# Tuning a helical minibinder against the chaperone NapD

The starting design was a 93-residue minibinder that laid its first helix across a β-sheet of NapD, a chaperone from Pectobacterium. Nothing here was tested at the bench: both the structures and the changes in binding are computer predictions.

Target sequence: MSTVWHVCSVVVHVKTERMAAVSDVLEKLPNVEVAASDSDTGKMAVVLESDSEDTLLKHIASIRELAGVLAVSLVYHQLDEQSQGEEIP

Starting design: SNDASYFIMSLLAVTAVYKTMVRRGLRARKVDKEDLRKTLRNVPMSKRYKELVVEEDGDMYDAMQKYENGVIPTAKEVEKKFNEIYNKYAAKV

Predicted complex (target, then binder):
């Protein structure tokens, strides 16, 4: 069970003047990607991946503590429970 | 508005999960209406907006647009818009 891959996404609300700095921090983290951002509104779509839900939750908590982050909302979470190939006979 | 930006960014965030799963060769389940309702429950939109958008007859995307104009979209219109956004970002994988 510990081999199930988790992919989740959050919406991060940042002070607009902090978005570039926050984005730079997030893009240097392993298994974290800024998928979209809107500098006018300070909203970012961020994808996180891990082999455990606990690690995802800890990363989310860490993002909330970054300077200028006003909110982090978990939006969606999907597991790869089907780790078999499409064309397995 | 703040409600509008959260709604749009939430849809993009869901799409990004599917793009990432496809990039890793994982199996992504198609997002349905209930997944959208759960997603919108978790974001800090106004209570009034959430109640109007997640009610059975609302289209979540058009509810946001119509909320700014005083009109609530249907669930069918939200699902259509979500699929358009998903296909746009999935095609760039």
């Amino acid at each position: 069970m510990s081999t199930v891959w988790h992919v989740c996404s959050v919406v991060v609300h940042v002070k607009t003047e902090r978005m570039a700095a926050v984005s730079d921090v997030l893009e240097k983290l392993p298994n974290v990607e800024v998928a979209a951002s809107d500098s006018d509104t300070g909203k970012m779509a961020v994808v996180l991946e891990s082999d455990s839900e606990d690690t995802l939750l800890k990363h989310i908590a860490s993002i909330r503590e970054l300077a200028g982050v006003l909110a982090v909302s978990l939006v969606y979470h999907q597991l790869d429970e089907q780790s078999q190939g499409e064309e397995i006979p | 508005s703040n409600d509008a930006s959260y709604f749009i960014m939430s849809l993009l965030a869901v799409t990004a999960v599917y793009k990432t799963m496809v990039r890793r060769g994982l199996r992504a389940r198609k997002v349905d209406k209930e997944d959208l309702r759960k997603t919108l429950r978790n974001v800090p939109m106004s209570k009034r907006y959430k109640e109007l958008v997640v009610e059975e007859d609302g289209d979540m995307y058009d509810a946001m647009q119509k909320y700014e104009n005083g009109v609530i979209p249907t669930a069918k219109e939200v699902e259509k818009k979500f699929n358009e956004i998903y296909n746009k970002y999935a095609a760039k994988v």

Along that helix, the binder's Met9 sat in a patch around NapD's Val11, Ala36 and Ala45, Ala13 made a backbone hydrogen bond to NapD's Ser9, and Val17, Thr20 and Met21 covered NapD's Val7. Arg23 and Arg24 formed salt bridges with target glutamates, while the following loop and second helix reached NapD's Val75 and Tyr76.

Each mutant was compared with the parent sequence, meaning the best design up to that point. Residues belong to the binder unless marked as NapD's or the target's.

Mutant 1. Ala16Arg with Arg23Asp left computed binding about the same. In the first helix, Arg16 rested against NapD's Ala35 and Val47, which alanine had only grazed, while Asp23 gave up the salt bridges to NapD's Glu33 and Glu49. Either the effects offset each other or neither mattered much. The parent sequence stayed.

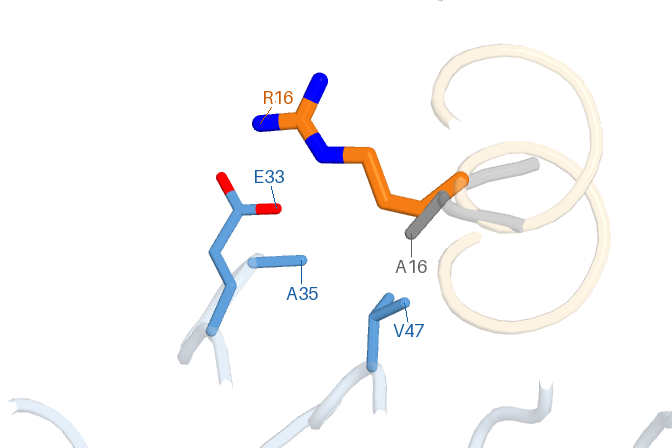
Ala16Arg beside NapD's Glu33, Ala35 and Val47, with the old side chain gray, the new one orange and target residues blue. In every panel, a dashed line is a polar contact in that particular model; the discussion ignores those that don't recur across predictions.

Mutant 2. Ala13Met with Thr20Met made a far poorer predicted binder, and no reliable bound structure emerged. Ala13 had lain against NapD's Ser9 and Val75, and Thr20 against its Val7, Val47 and Glu49. A long methionine may not fit where the helix runs so close to the sheet, though either substitution could have been responsible.

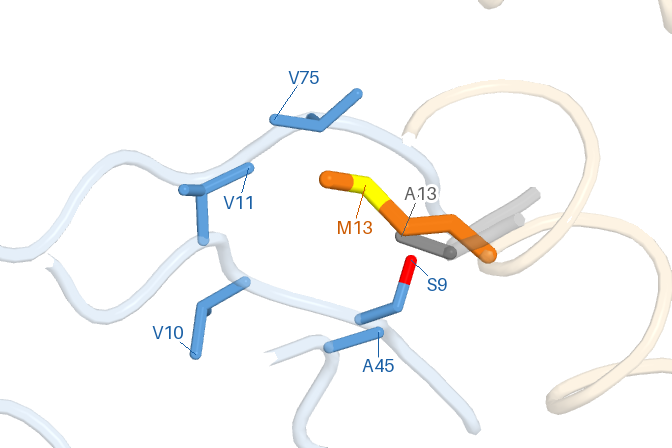
Ala13Met with NapD's Ser9, Val10, Val11, Ala45 and Val75.

Mutant 3. With Val14Ile and Ala75Glu, the modelled interface improved greatly. Val14 had touched NapD's Tyr76, and isoleucine, one carbon larger, reached its Val75 too. Leu36, Thr39 and Leu40 in the second helix also gained contacts along that strand. Position 75, in the fourth helix, had no stable contact before or after. Fuller hydrophobic packing is a plausible explanation, although Ile14 was never tested separately. Both substitutions entered the parent sequence.

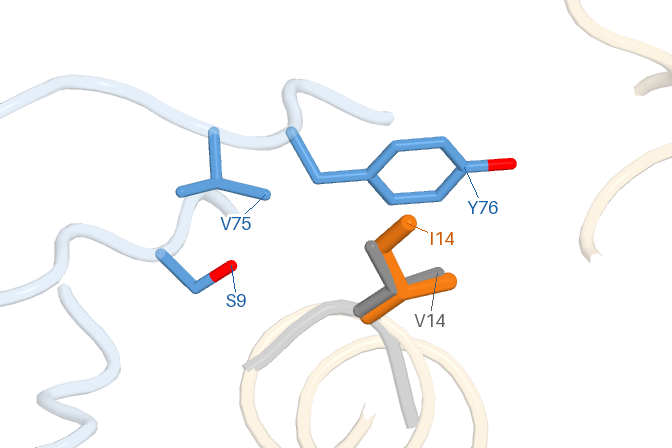
Val14Ile with NapD's Ser9, Val75 and Tyr76.

Mutant 4. Computed binding fell sharply with Leu12Arg and Met45Ile. Arginine leaned on NapD's Ala36 as leucine had, and loop position 45 held no lasting target contact in either form. Yet the second helix lost the packing it had just gained, which hints at an indirect effect on how the binder sat. The pair was dropped.

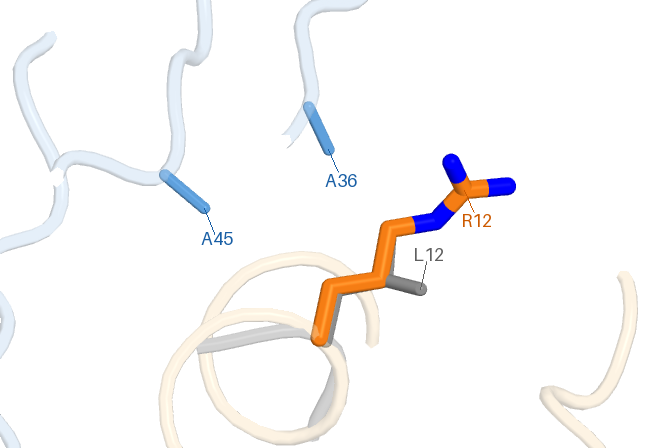
Leu12Arg with NapD's Ala36 and Ala45.

Mutant 5. Met9Asn with Leu12Ile was predicted to be very harmful. The shorter, polar Asn9 kept NapD's Val11 and Lys43 but lost its Ala36, Ser37, Met44 and Ala45. Ile12 touched both of those alanines, while farther along Tyr18 lost its hydrogen bond to NapD's Tyr76. The damage could not be assigned to either substitution alone.

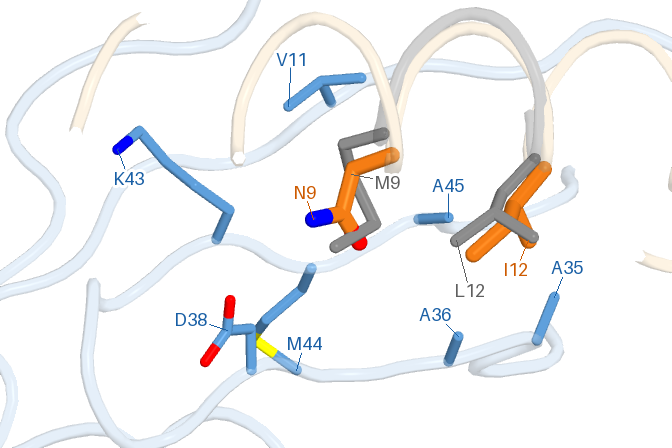
Met9Asn and Leu12Ile amid target residues including Val11, Ala36, Lys43 and Ala45.

Mutant 6. The modelled interface deteriorated badly with Ser5Tyr and Thr39Val. Near the start of the first helix, tyrosine replaced serine's hydrogen bond to NapD's Lys43 with packing on its Asp38, Thr41 and Lys43. Val39 shifted from the target's Leu74 and Val75 to its Val75 and Tyr76. Ser10 and Ile14 both lost NapD's Val75, suggesting that the main helix had been nudged out of place.

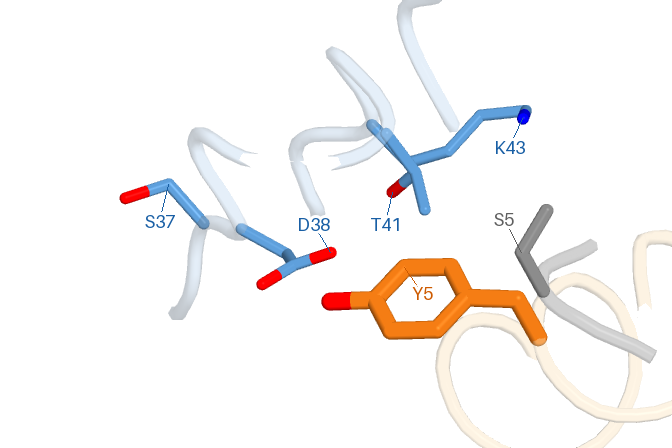
Ser5Tyr with NapD's Ser37, Asp38, Thr41 and Lys43.

Mutant 7. Met45Pro with Asp57Glu was expected to be a much weaker binder. In the third helix, Asp57 had hydrogen-bonded to NapD's Tyr76, whereas Glu57 made no consistent contact here. Pro45 stayed off the target, but Thr39, Leu40 and Val43 lost packing. As in mutant 4, replacing Met45 coincided with a loosened second helix.

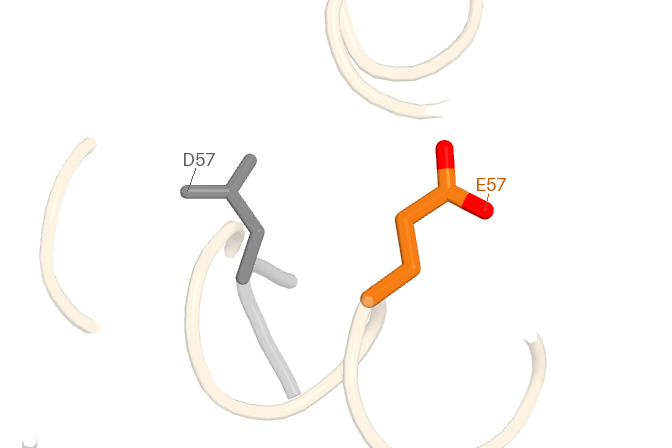
Asp57Glu, with the old binder laid onto the new pose and no target residue near enough to draw.

Mutant 8. Leu12Arg with Asp57Glu gave a better predicted binder and became the parent sequence. Arg12 still lay on NapD's Ala36, presumably through its hydrocarbon stem, and this time Glu57 kept the hydrogen bond and packing with NapD's Tyr76. Arg29 also gained the target's Leu79. These modest changes do not clearly explain the gain. However, both substitutions had fared badly alongside a replacement of Met45, which points to that methionine as the likely issue in mutants 4 and 7. It may help support the binder's own shape.

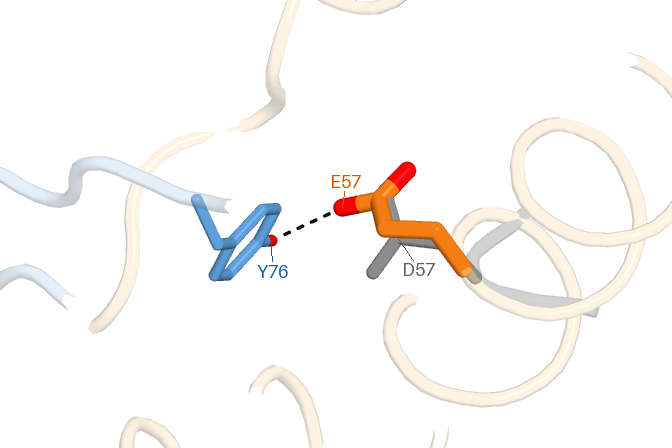
Asp57Glu beside NapD's Tyr76.

Mutant 9. Asp62Asn and Tyr86Phe were predicted to be harmless but brought no gain, so neither was kept. They removed a charge from the third helix and a hydroxyl from the fourth, at positions that did not engage NapD before or after.

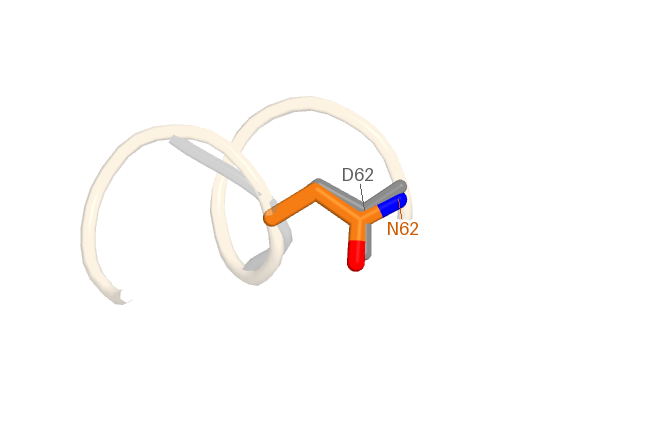
Asp62Asn, with no target residue near enough to draw.

Mutant 10. Computed binding hardly moved with Ser10Gly and Arg27Ser. Glycine weakened the contact that Ser10 had made with NapD's Val75. In the loop, Ser27 made a backbone hydrogen bond to NapD's Asp80, which arginine had only brushed. A small loss may have balanced a small gain, and the parent sequence stood.

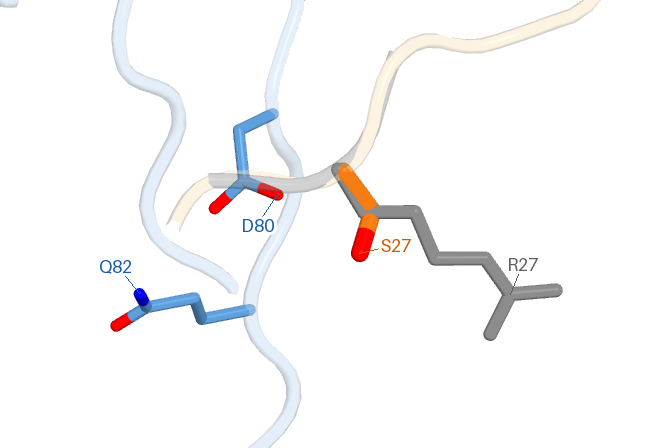
Arg27Ser with NapD's Asp80 and Gln82.

Mutant 11. Ala16Ser with Ala28Ser made no appreciable difference to the modelled interface and was not adopted. Like the alanines before them, Ser16 just skimmed NapD's Ala35 and Val47, and Ser28 its Gln78. The added hydroxyls apparently found no partner on the target.

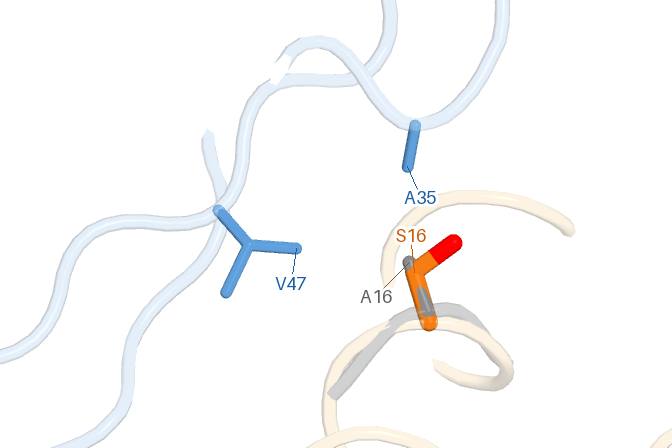
Ala16Ser with NapD's Ala35 and Val47.

Mutant 12. Computed binding went up with Gly58Glu and Asn87Asp, and both were carried forward. Neither position, in the third and fourth helices respectively, had a stable target contact before or after. Elsewhere, Tyr18 gained a hydrogen bond to NapD's Gln78 and Val43 lost NapD's Ser73. Replacing a flexible glycine could have steadied the helix bearing Glu57, but the contacts leave the cause open.

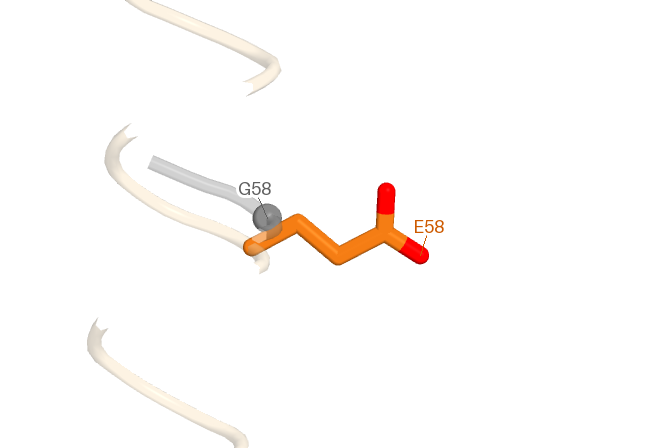
Gly58Glu, with no target residue near enough to draw.

Mutant 13. Ala28Asn with Thr39Phe was a poorer predicted binder. Asn28 pressed on NapD's Gln78 where alanine had been marginal, and Phe39 added the target's His77 to threonine's contacts with its Leu74 and Val75. Meanwhile Tyr18 lost its hydrogen bonds to NapD's Tyr76 and Gln78, and Leu26 came off NapD's Trp5. The new local packing may have come at the expense of the wider fit.

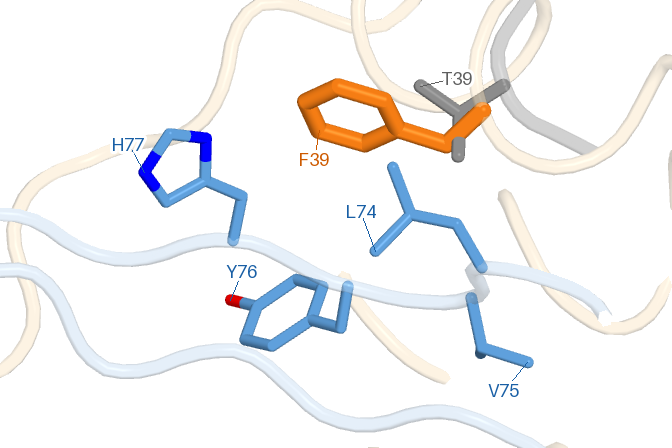
Thr39Phe with NapD's Leu74, Val75, Tyr76 and His77.

Mutant 14. Ala13Lys with Glu57Phe sent computed binding steeply down. Lys13 kept the backbone hydrogen bond to NapD's Ser9 and stretched to its Val10, Val11 and Leu74, hydrogen-bonding to that leucine's backbone. But position 13, Ser10 and Ile14 all lost NapD's Val75. Phe57 touched NapD's Tyr76 without being able to hydrogen-bond to it. Crowding under the helix and the lost polar contact could both have contributed.

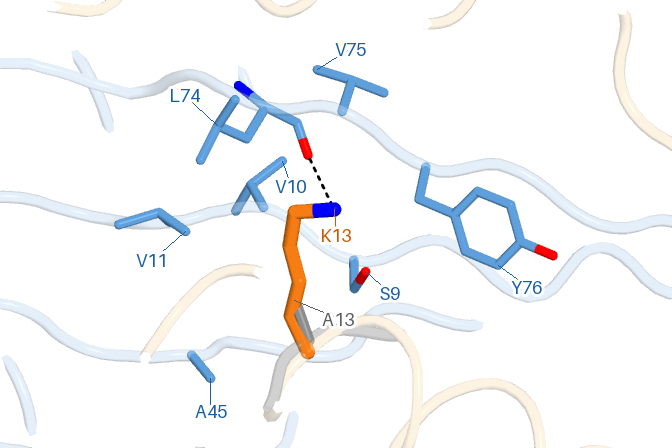
Ala13Lys among target residues including Ser9, Val11, Leu74 and Val75.

Mutant 15. Asn2Trp with Arg24Asn was expected to bind about as well as the parent sequence, which was retained. At one end of the first helix, tryptophan traded a hydrogen bond to NapD's Lys43 for packing on its His13. At the other, a hydrogen bond replaced the salt bridge to NapD's Glu49. Both ends seemed adaptable.

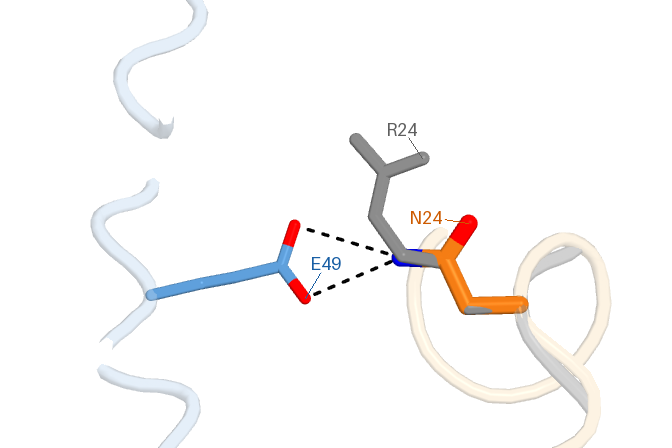
Arg24Asn beside NapD's Glu49.

Mutant 16. Met9Asn with Arg24Asp was predicted to be essentially neutral and was not kept. Asn9 again retained only NapD's Val11 and Lys43, and Asp24 placed a negative charge near NapD's Glu49 in place of the salt bridge. The contacts do not explain this tolerance. Losing Met9 was evidently not always costly, so mutant 5 may have suffered from Ile12, from the combination or from its different parent sequence.

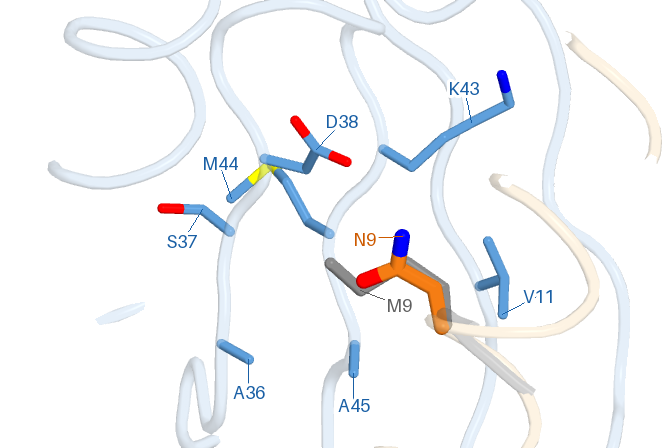
Met9Asn amid target residues including Val11, Ala36, Lys43 and Ala45.

Mutant 17. Ala13Met with Pro44Ala was predicted to be severely harmful, and the complex could not be modelled with confidence. Pro44, in a loop, had only grazed NapD's Ser73, whereas Ala13 had sat tight against the sheet. Every mutant that enlarged position 13 fared far worse, which suggests a lack of room, although each carried a second substitution.

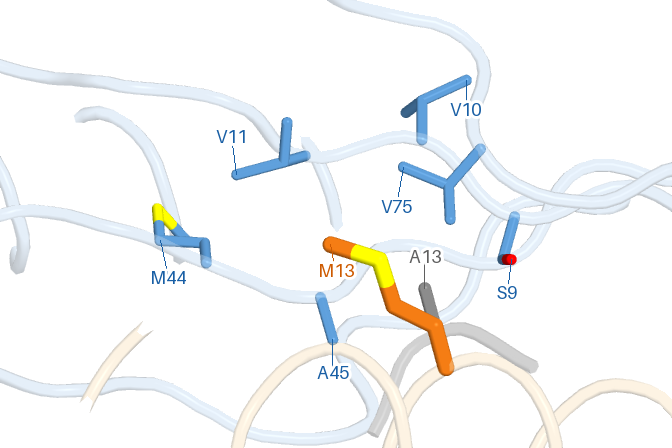
Ala13Met with NapD's Ser9, Val10, Val11, Met44, Ala45 and Val75.

The best design overall was mutant 12, carrying Leu12Arg, Val14Ile, Asp57Glu, Gly58Glu, Ala75Glu and Asn87Asp. It was a far better predicted binder than the starting design, with a confidently modelled interface.

Final design: SNDASYFIMSLRAITAVYKTMVRRGLRARKVDKEDLRKTLRNVPMSKRYKELVVEEEEDMYDAMQKYENGVIPTEKEVEKKFNEIYDKYAAKV

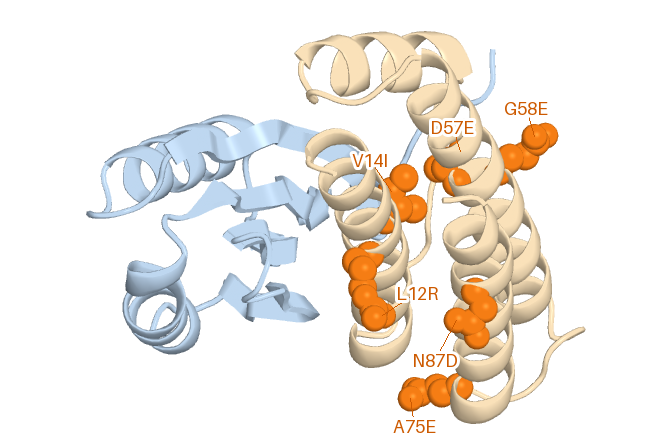
The final complex, with NapD pale blue, the binder pale orange and side chains that differ from the start as orange spheres.

For this target, the predictions favor a helix lying close to the sheet, with a small alanine at position 13 against NapD's Ser9 and with Val17, Thr20 and Met21 over its Val7. They also favor enclosing NapD's Val75 and Tyr76 with aliphatic side chains such as Ile14, Leu36 and Leu40, backed by a modestly sized Thr39. Hydrogen-bonding side chains at positions 18 and 57, tyrosine and glutamate here, complete that site.

The models were more forgiving at positions 2, 16, 23, 24 and 27, and Met9 could be replaced in one setting despite its broad contacts. They argue against long side chains at position 13 and against replacing Met45, and more tentatively against aromatic rings at 5, 39 or 57. Extra contacts at one residue were no guarantee of better predicted binding, especially when the grip around NapD's Val75 and Tyr76 loosened.